# An antibody Fv against an acyl carrier protein

A proline on an acidic loop marks this site on the acyl carrier protein of Xanthocytophaga. None of these binders was made or tested; all structures and binding effects are computed.

Target: MNIINEKLRHILIDFEIDDRLIPDEALFSDDLGIPYRKIIKLSKRIEKGFSVKAPVSPQHNWNSIADIRNYLYTHIHYSESDC

Starting design: VH: QVQLVQSGAEVKKPGSSVKVSCKASGGTSSNYLISWVRQAPGQGLEWMGWIYSESGKENYAQKFQGRVIITADESSNTAYMELNSLKSEDTAVYYCAKRPLGRSSSSGPSSKGFFDIWGQGTMVTVSS VL: DIVLTQTPLSLPVSLGDQASISCRSSQSLLNSNGNTYLHWYLQKPGQSPKLLIYKVSNRASGVPDRFSGSGSGTDFTLKISRVEAEDLGVYFCSQSTLVLLGTFGAGTKLELK

Predicted structure:
Amino acid sequence: MNIINEKLRHILIDFEIDDRLIPDEALFSDDLGIPYRKIIKLSKRIEKGFSVKAPVSPQHNWNSIADIRNYLYTHIHYSESDC
Amino acid sequence: QVQLVQSGAEVKKPGSSVKVSCKASGGTSSNYLISWVRQAPGQGLEWMGWIYSESGKENYAQKFQGRVIITADESSNTAYMELNSLKSEDTAVYYCAKRPLGRSSSSGPSSKGFFDIWGQGTMVTVSS
Amino acid sequence: DIVLTQTPLSLPVSLGDQASISCRSSQSLLNSNGNTYLHWYLQKPGQSPKLLIYKVSNRASGVPDRFSGSGSGTDFTLKISRVEAEDLGVYFCSQSTLVLLGTFGAGTKLELK
């Protein structure tokens, strides 16, 4: 299912994160040098775009592409009856 | 105890290409990038690019864009750097190095953007 | 493009001397998360570079406490309190992020007088 991945890519690119060039496991903060303020803004865009709730302290818990993708796959697939 | 073992020295003519290999042994390759760095005789270190072997994702320094191709073979734990259209100023020792990424174990260091394991280097000499 | 300028390029010493090597960055290396990704490597003759200090002041495993790093923003210093023969070689500072691929200083050669 690439609809989630395509939509996520669109949001990430607005924050200068290209999932085709950046390994999913890279930390936004420590590996990419992205400020926590910007990670929090990214989390709000993802909440709106996917109608999900970000975890507590998203600057720590959504700190990589893998963190976000795994969360979306778990919560959107698990809740697909609501769509 | 990961080790990086590179292919042997090469002598090349201007205009040709070279392909240097870098084999990882003695551990797992998860959470790591393979980067390529060169050093001309008597000069400093110069970053060329990297590859994440698990996904094949790569990035190149602007100076080398269009001349360098970095690839990986995950089944053999080997990365390759190919430099095309060689010139005499490409004479250098070429190193591969690992950069840790992502979260470390609960007691280990997280990724810090430094090279913790280096290959032995491959001398490439470009001369007529 | 972040440029790292090391001084001096050559540092002649006698064994037992204190040595001090400077690295200056063209722009601040302080990340808004509070970390500064400035590292030091030693390359001994005929060897690959080896990590000495990471994130300004943290010694890598096995590095003697006679090595210390300090600095902030754009100005950084590596000090060796008493130079030993095994410390001879070329010292490089480095900065990096994954996206920028990093850069290296030109190196400082620590050599006997």

Numbering is sequential along each chain. Binder residues carry VH or VL, and unprefixed residues are the target's. Each mutant derives from the working design, which is replaced only when predicted binding improves.

## VH L33Y/S110A and VL L98F

Q: VH L33, VH S110 and VL L98 graze P23, D30 and L32, respectively. What does changing them do to binding?

A: Predicted binding suffers. No reliable pose emerges, and such marginal contacts do not explain the loss.

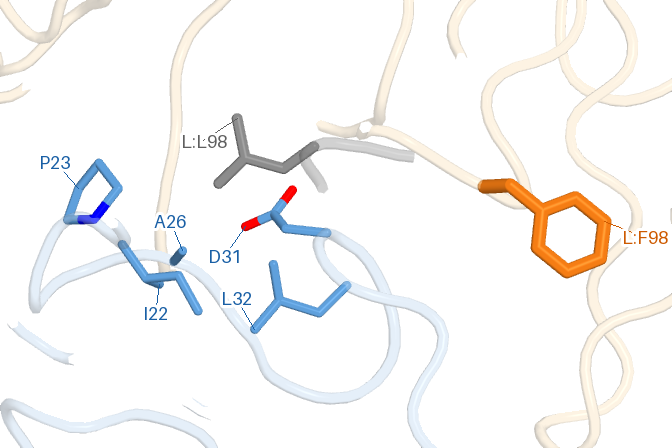
VL L98F (old side chain gray, new orange) near target I22, P23, A26, D31 and L32 (blue). Dashes in these pictures mark polar contacts in a single prediction; only those that persist from model to model count as bonds in the text.

## VH L101H

Q: VH L101, in CDR-H3, rests against P23 and D31. Does histidine retain, exceed or fall short of the working design's binding?

A: It falls short in the prediction, with no dependable pose. A polar ring probably fits the proline less well than leucine does.

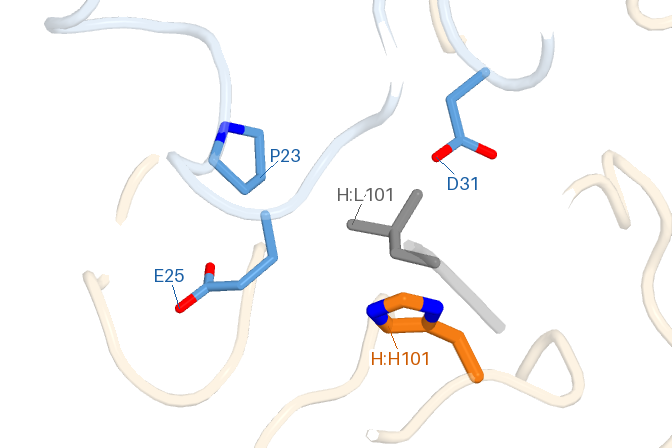
VH L101H near target P23, E25 and D31.

## VH E58D/R103V and VL S32L

Q: VH E58 brushes L21, and VL S32 touches P35. VH R103 lies against L27, hydrogen-bonds to the H60 backbone and salt-bridges D67. How do these changes affect binding?

A: Very negatively, by prediction, leaving the pose uncertain. Valine cannot supply arginine's reach or charge, a likely cause, though no change is isolated.

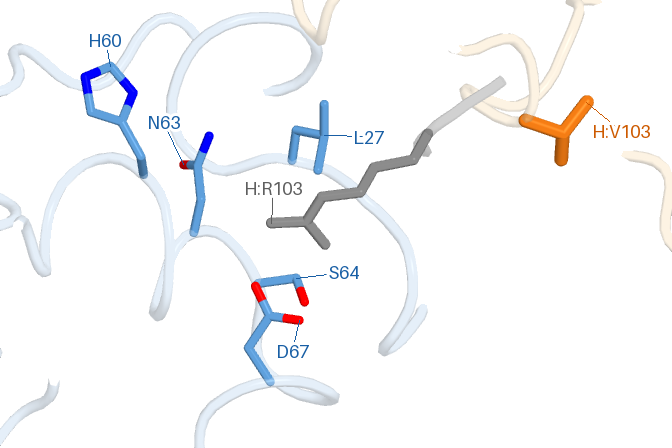
VH R103V near target L27, H60 and D67.

## VH Y52N/S110D and VL T97S

Q: VH Y52, in CDR-H2, covers P23 and E25 and hydrogen-bonds to E25. VH S110 skims D30, and VL T97 skims L32. Keep these changes, cut them, or stay indifferent?

A: Cut; modelled binding worsens and the pose is unresolved. Losing the aromatic ring or placing aspartate near D30 could each contribute.

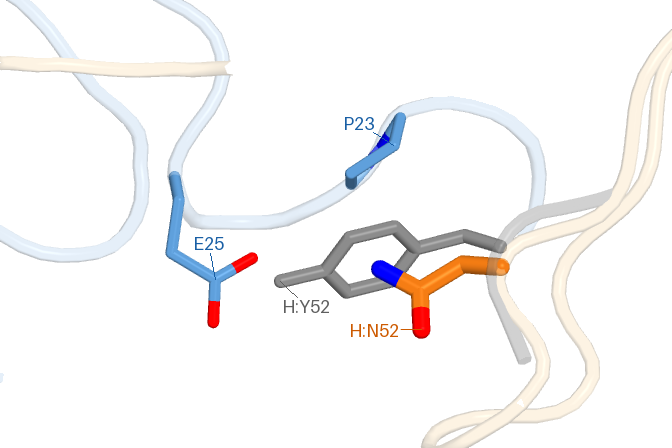
VH Y52N near target P23 and E25.

## VH S111T

Q: VH S111, in CDR-H3, hydrogen-bonds to D31. Is threonine affinity-enhancing, affinity-reducing or affinity-neutral?

A: It is predicted to be roughly neutral, so serine stays. Threonine makes no lasting contact, and VH R99 loses its bond to the D31 backbone, suggesting neither bond is essential.

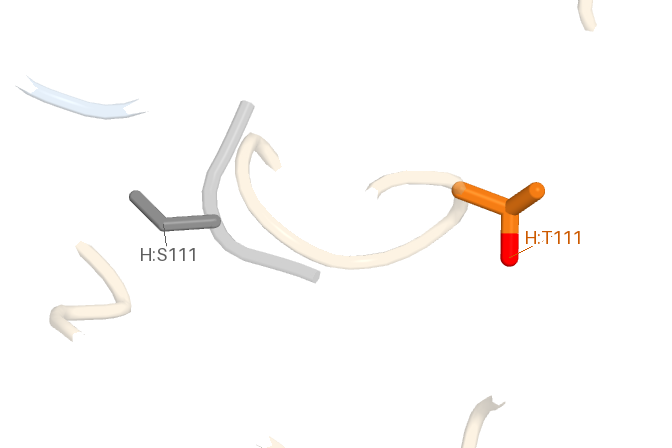
VH S111T, with no target residue close enough to draw.

## VH Y52I/K57N and VL N35K

Q: VH Y52 engages P23 and E25, while VL N35 grazes D30. VH K57 lies along R20, L21 and I22, bonds to the D19 and I22 backbones and salt-bridges D24. Does the mutant bind more or less tightly?

A: Less tightly, the prediction suggests, and without a trustworthy pose. Removing two well-connected CDR-H2 side chains plausibly loosens the hold on the proline's loop.

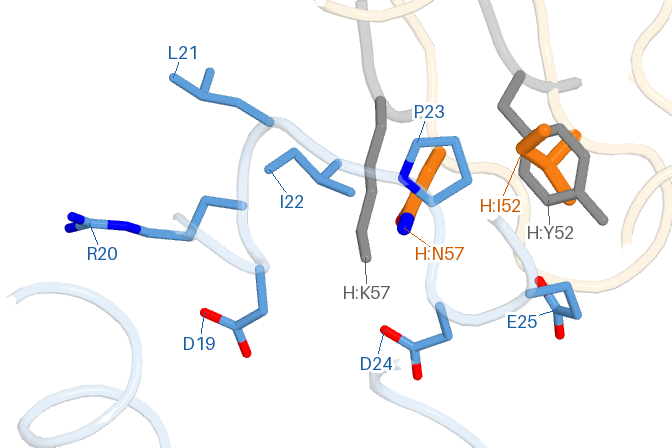
VH Y52I/K57N beside the target stretch from D19 to E25.

## VH F114A

Q: VH F114, in CDR-H3, has no persistent target contact. What effect does alanine have?

A: Predicted binding improves, and this becomes the working design. Alanine makes no persistent contact either, so the contacts leave the gain unexplained.

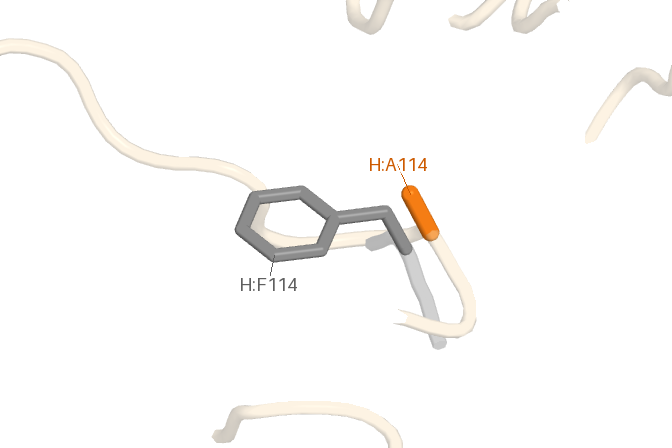
VH F114A, with no target residue close enough to draw.

## VH Y52F and VL S32R/N33Y

Q: VH Y52 hydrogen-bonds to E25. In CDR-L1, VL S32 touches P35 and VL N33 now bonds to the S29 backbone. Does the mutant match, exceed or trail the working design?

A: It trails in computed binding, and the pose shifts. VH F52 keeps its packing but lacks the hydrogen bond. VL R32 pairs with E16, while VL Y33 meets I34, P35 and the F15 backbone. These contacts apparently fail to repay the losses.

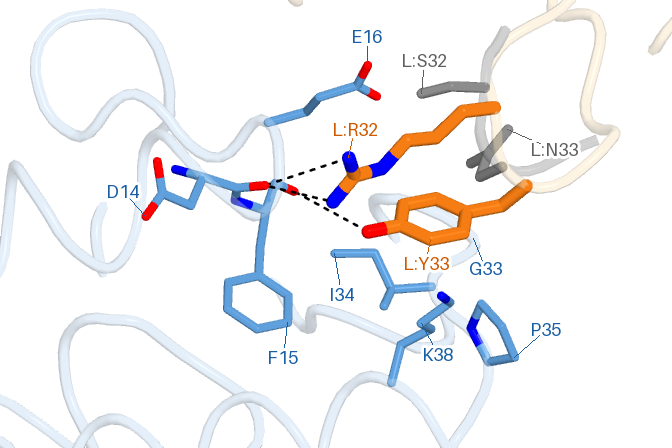
VL S32R/N33Y near target F15, E16, I34 and P35.

## VH G102I

Q: VH G102 hydrogen-bonds to D31 through its backbone. How does isoleucine affect binding?

A: Negatively, in the model, with no clear pose. A branched side chain may prevent the backbone's close approach to D31.

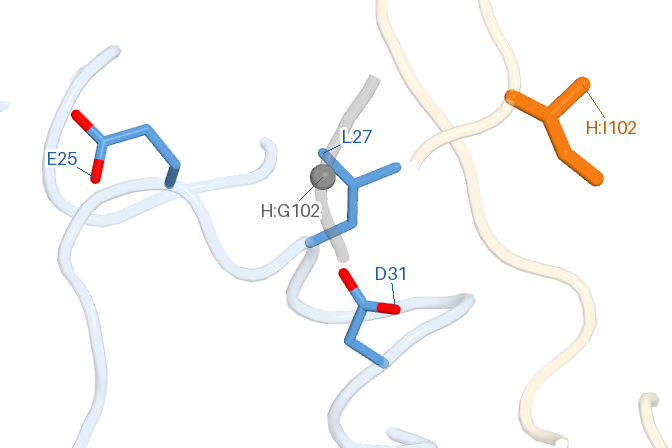
VH G102I near target E25, L27 and D31.

## VH L101K

Q: VH L101 now sits against P23, A26 and D31. What is the call on lysine: keep, cut or indifferent?

A: Cut; predicted binding worsens sharply, with no reliable pose. Despite the surrounding acids, this spot seems to need nonpolar packing, as histidine also suggests.

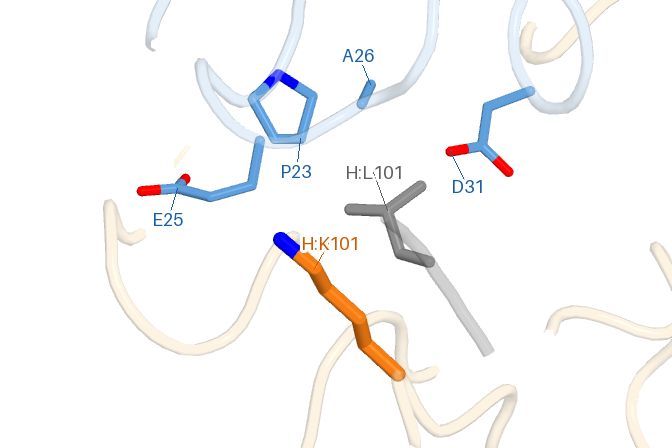
VH L101K near target P23, E25, A26 and D31.

## VH S55D and VL S32G/N33Q

Q: VH S55 lacks a stable contact, VL S32 touches P35, and VL N33 bonds to the S29 backbone. Do these changes raise, lower or preserve affinity?

A: They raise predicted affinity and all carry forward. VL G32 and VL Q33 form backbone bonds with G33. The glutamine also bonds to the I34 backbone and contacts S29, G33, I34 and Y36. VH D55 bonds to the D24 backbone despite their like charges. The added backbone bonding may explain the shared gain.

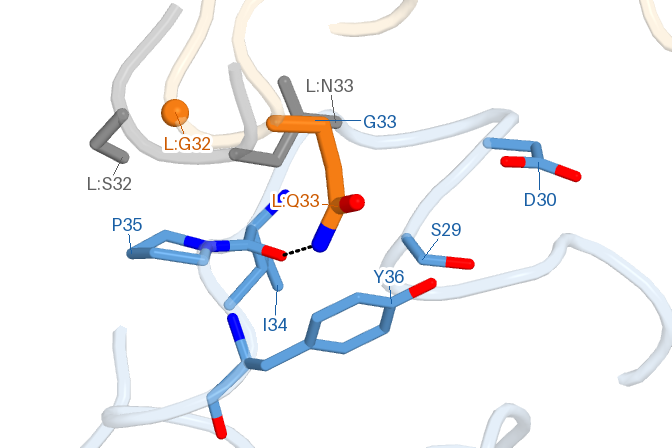
VL S32G/N33Q near target S29, G33, I34, P35 and Y36.

## VH E54K/G108S and VL A60F/V99D

Q: None of these four positions consistently touches the target in the working design. Does the mutant bind more or less tightly?

A: More tightly, by prediction, and it becomes the working design. VH K54 lies against E25 and salt-bridges it, while the others remain out of contact. Charge pairing is the likeliest reason, though it is not isolated.

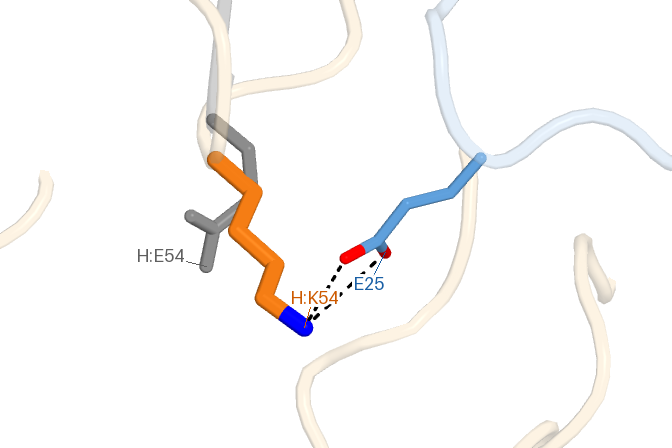
VH E54K near target E25.

## VH K54L/L101M and VL Q33V

Q: VH K54 pairs with E25, and VH L101 covers P23, A26 and D31. VL Q33 touches S29 and Y36 and bonds to the G33 and I34 backbones. What do these changes do to binding?

A: Predicted binding suffers greatly. VH M101 keeps leucine's partners, but VH L54 only grazes E25. VL V33 touches S29, G33 and P35, without the hydrogen bonds or Y36 contact. The losses at these last two positions may both matter.

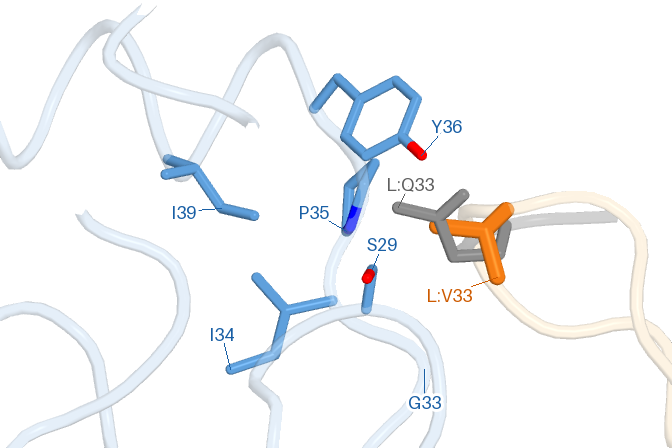
VL Q33V near target S29, G33, I34, P35 and Y36.

## VH Y52E

Q: VH Y52 rests on P23 and E25, hydrogen-bonding to the latter. Does glutamate retain, exceed or fall short of that binding?

A: It is predicted to fall far short. VH E52 touches only P23, and a new bond from VH N31 to E25 does not compensate. Every replacement at this position removes the phenolic hydroxyl; glutamate also removes the ring and probably adds repulsion.

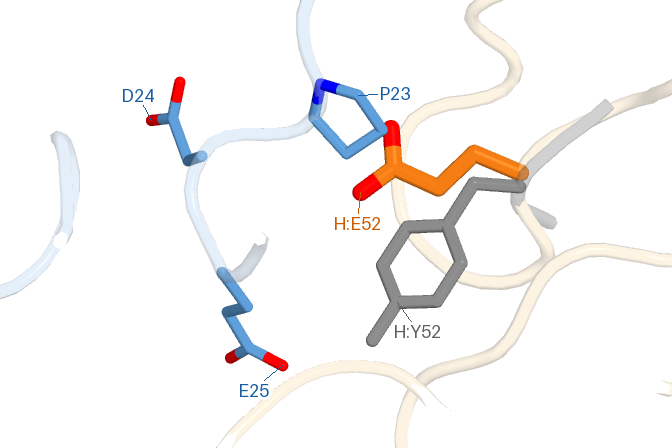
VH Y52E near target P23, D24 and E25.

## VL Q33Y

Q: VL Q33 nestles among S29, G33, I34 and Y36. How does tyrosine affect binding?

A: Negatively, as modelled. Tyrosine contacts G33, I34 and P35 but loses S29, Y36 and glutamine's hydrogen bonds, and VL G32 loses its bond to G33. The ring may be too bulky for glutamine's niche.

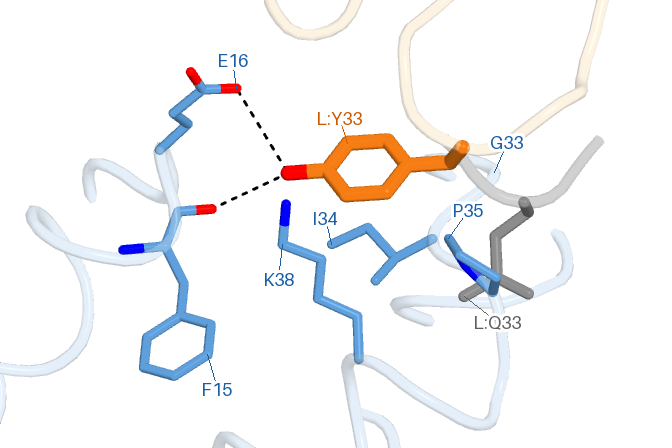
VL Q33Y near target G33, I34 and P35.

## VH S104P and VL Q33N/G102T

Q: VH S104 and VL G102 make no regular contact, while VL Q33 bonds to the G33 and I34 backbones. Keep, cut or indifferent?

A: Indifferent; predicted binding is about flat, so the working design stands. VL N33 still touches S29 and Y36 and bonds to D30, perhaps offsetting the lost backbone bonds.

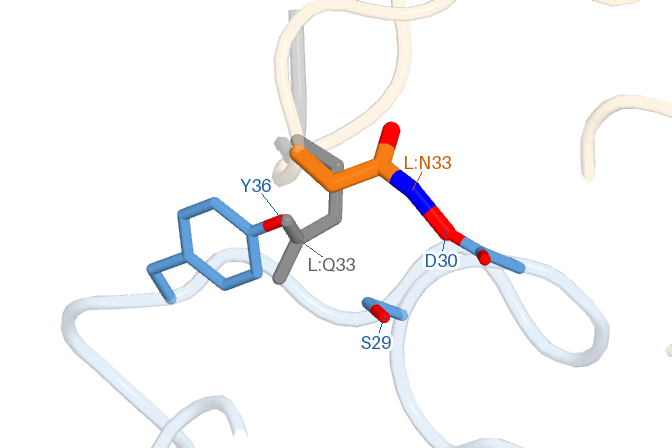
VL Q33N near target S29, D30 and Y36.

## VH G113N

Q: VH G113, in CDR-H3, has no settled target partner. Is asparagine affinity-enhancing, affinity-reducing or affinity-neutral?

A: It is about neutral in the prediction, so glycine stays. Asparagine bonds to the D30 backbone, possibly gaining only as much as it pays to shed water.

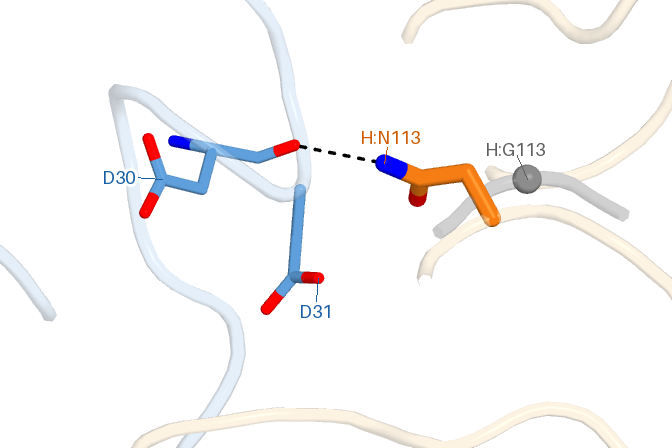
VH G113N near target D30 and D31.

## VL Q33P/Y37G/L98Y

Q: VL Q33 contacts S29, G33, I34 and Y36. VL Y37 leans on D30 and bonds to its backbone, and VL L98 touches L32. Does the mutant bind more or less tightly?

A: More tightly, the model suggests, and all three changes are kept. VL P33 holds S29 and Y36, VL G37 loses contact, and VL Y98 meets G33. VH R99 gains a salt bridge to D31, so a resettled interface may outweigh the lost hydrogen bonds.

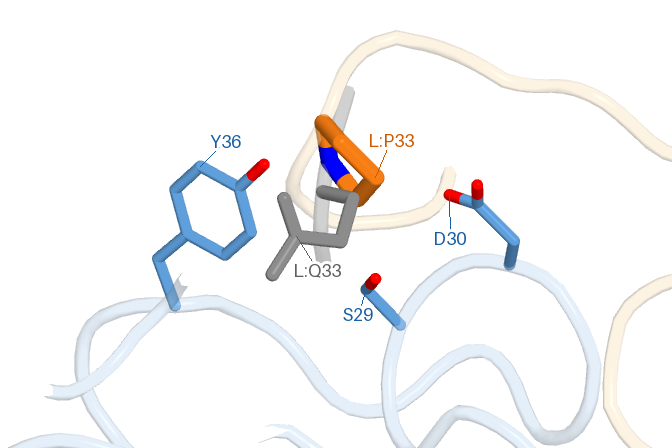
VL Q33P near target S29, D30 and Y36.

## The resulting design

The best design combines VH E54K/S55D/G108S/F114A with VL S32G/N33P/Y37G/A60F/L98Y/V99D. Its predicted binding is far better than the starting design's, with moderate confidence in the modelled interface.

Final design: VH: QVQLVQSGAEVKKPGSSVKVSCKASGGTSSNYLISWVRQAPGQGLEWMGWIYSKDGKENYAQKFQGRVIITADESSNTAYMELNSLKSEDTAVYYCAKRPLGRSSSSSPSSKGAFDIWGQGTMVTVSS VL: DIVLTQTPLSLPVSLGDQASISCRSSQSLLNGPGNTGLHWYLQKPGQSPKLLIYKVSNRFSGVPDRFSGSGSGTDFTLKISRVEAEDLGVYFCSQSTYDLLGTFGAGTKLELK

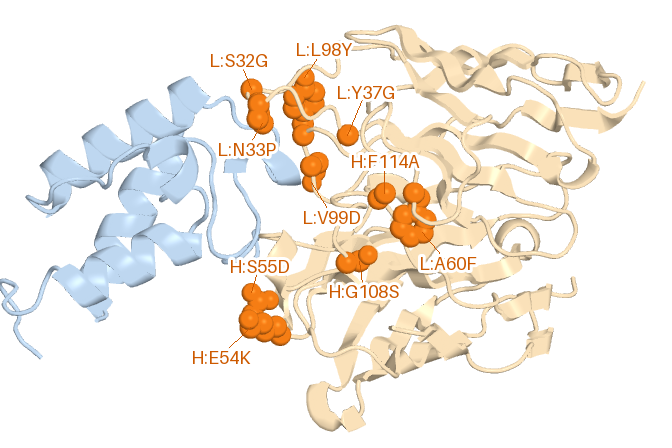
The final complex, with the target pale blue, the binder pale orange and side chains that differ from the start as orange spheres.

## What this target wants

The predictions favor nonpolar packing around P23, supplied by VH W50, VH Y52 and VH L101, with the tyrosine also bonding to E25. Glycine at VH 102 appears to let the backbone reach D31.

Around that core, they favor basic side chains facing acids: VH K54 with E25, VH K57 with D24, VH R99 with D31, VH R103 with D67 and VH K112 with D30. None of these is changed alone, so their individual worth is uncertain. At VL 33, the favored designs use glutamine or proline to touch both S29 and Y36.

The predictions argue against polar or charged residues at VH 101, bulk at VH 102, tyrosine at VL 33, and replacing VH Y52, especially with an acid.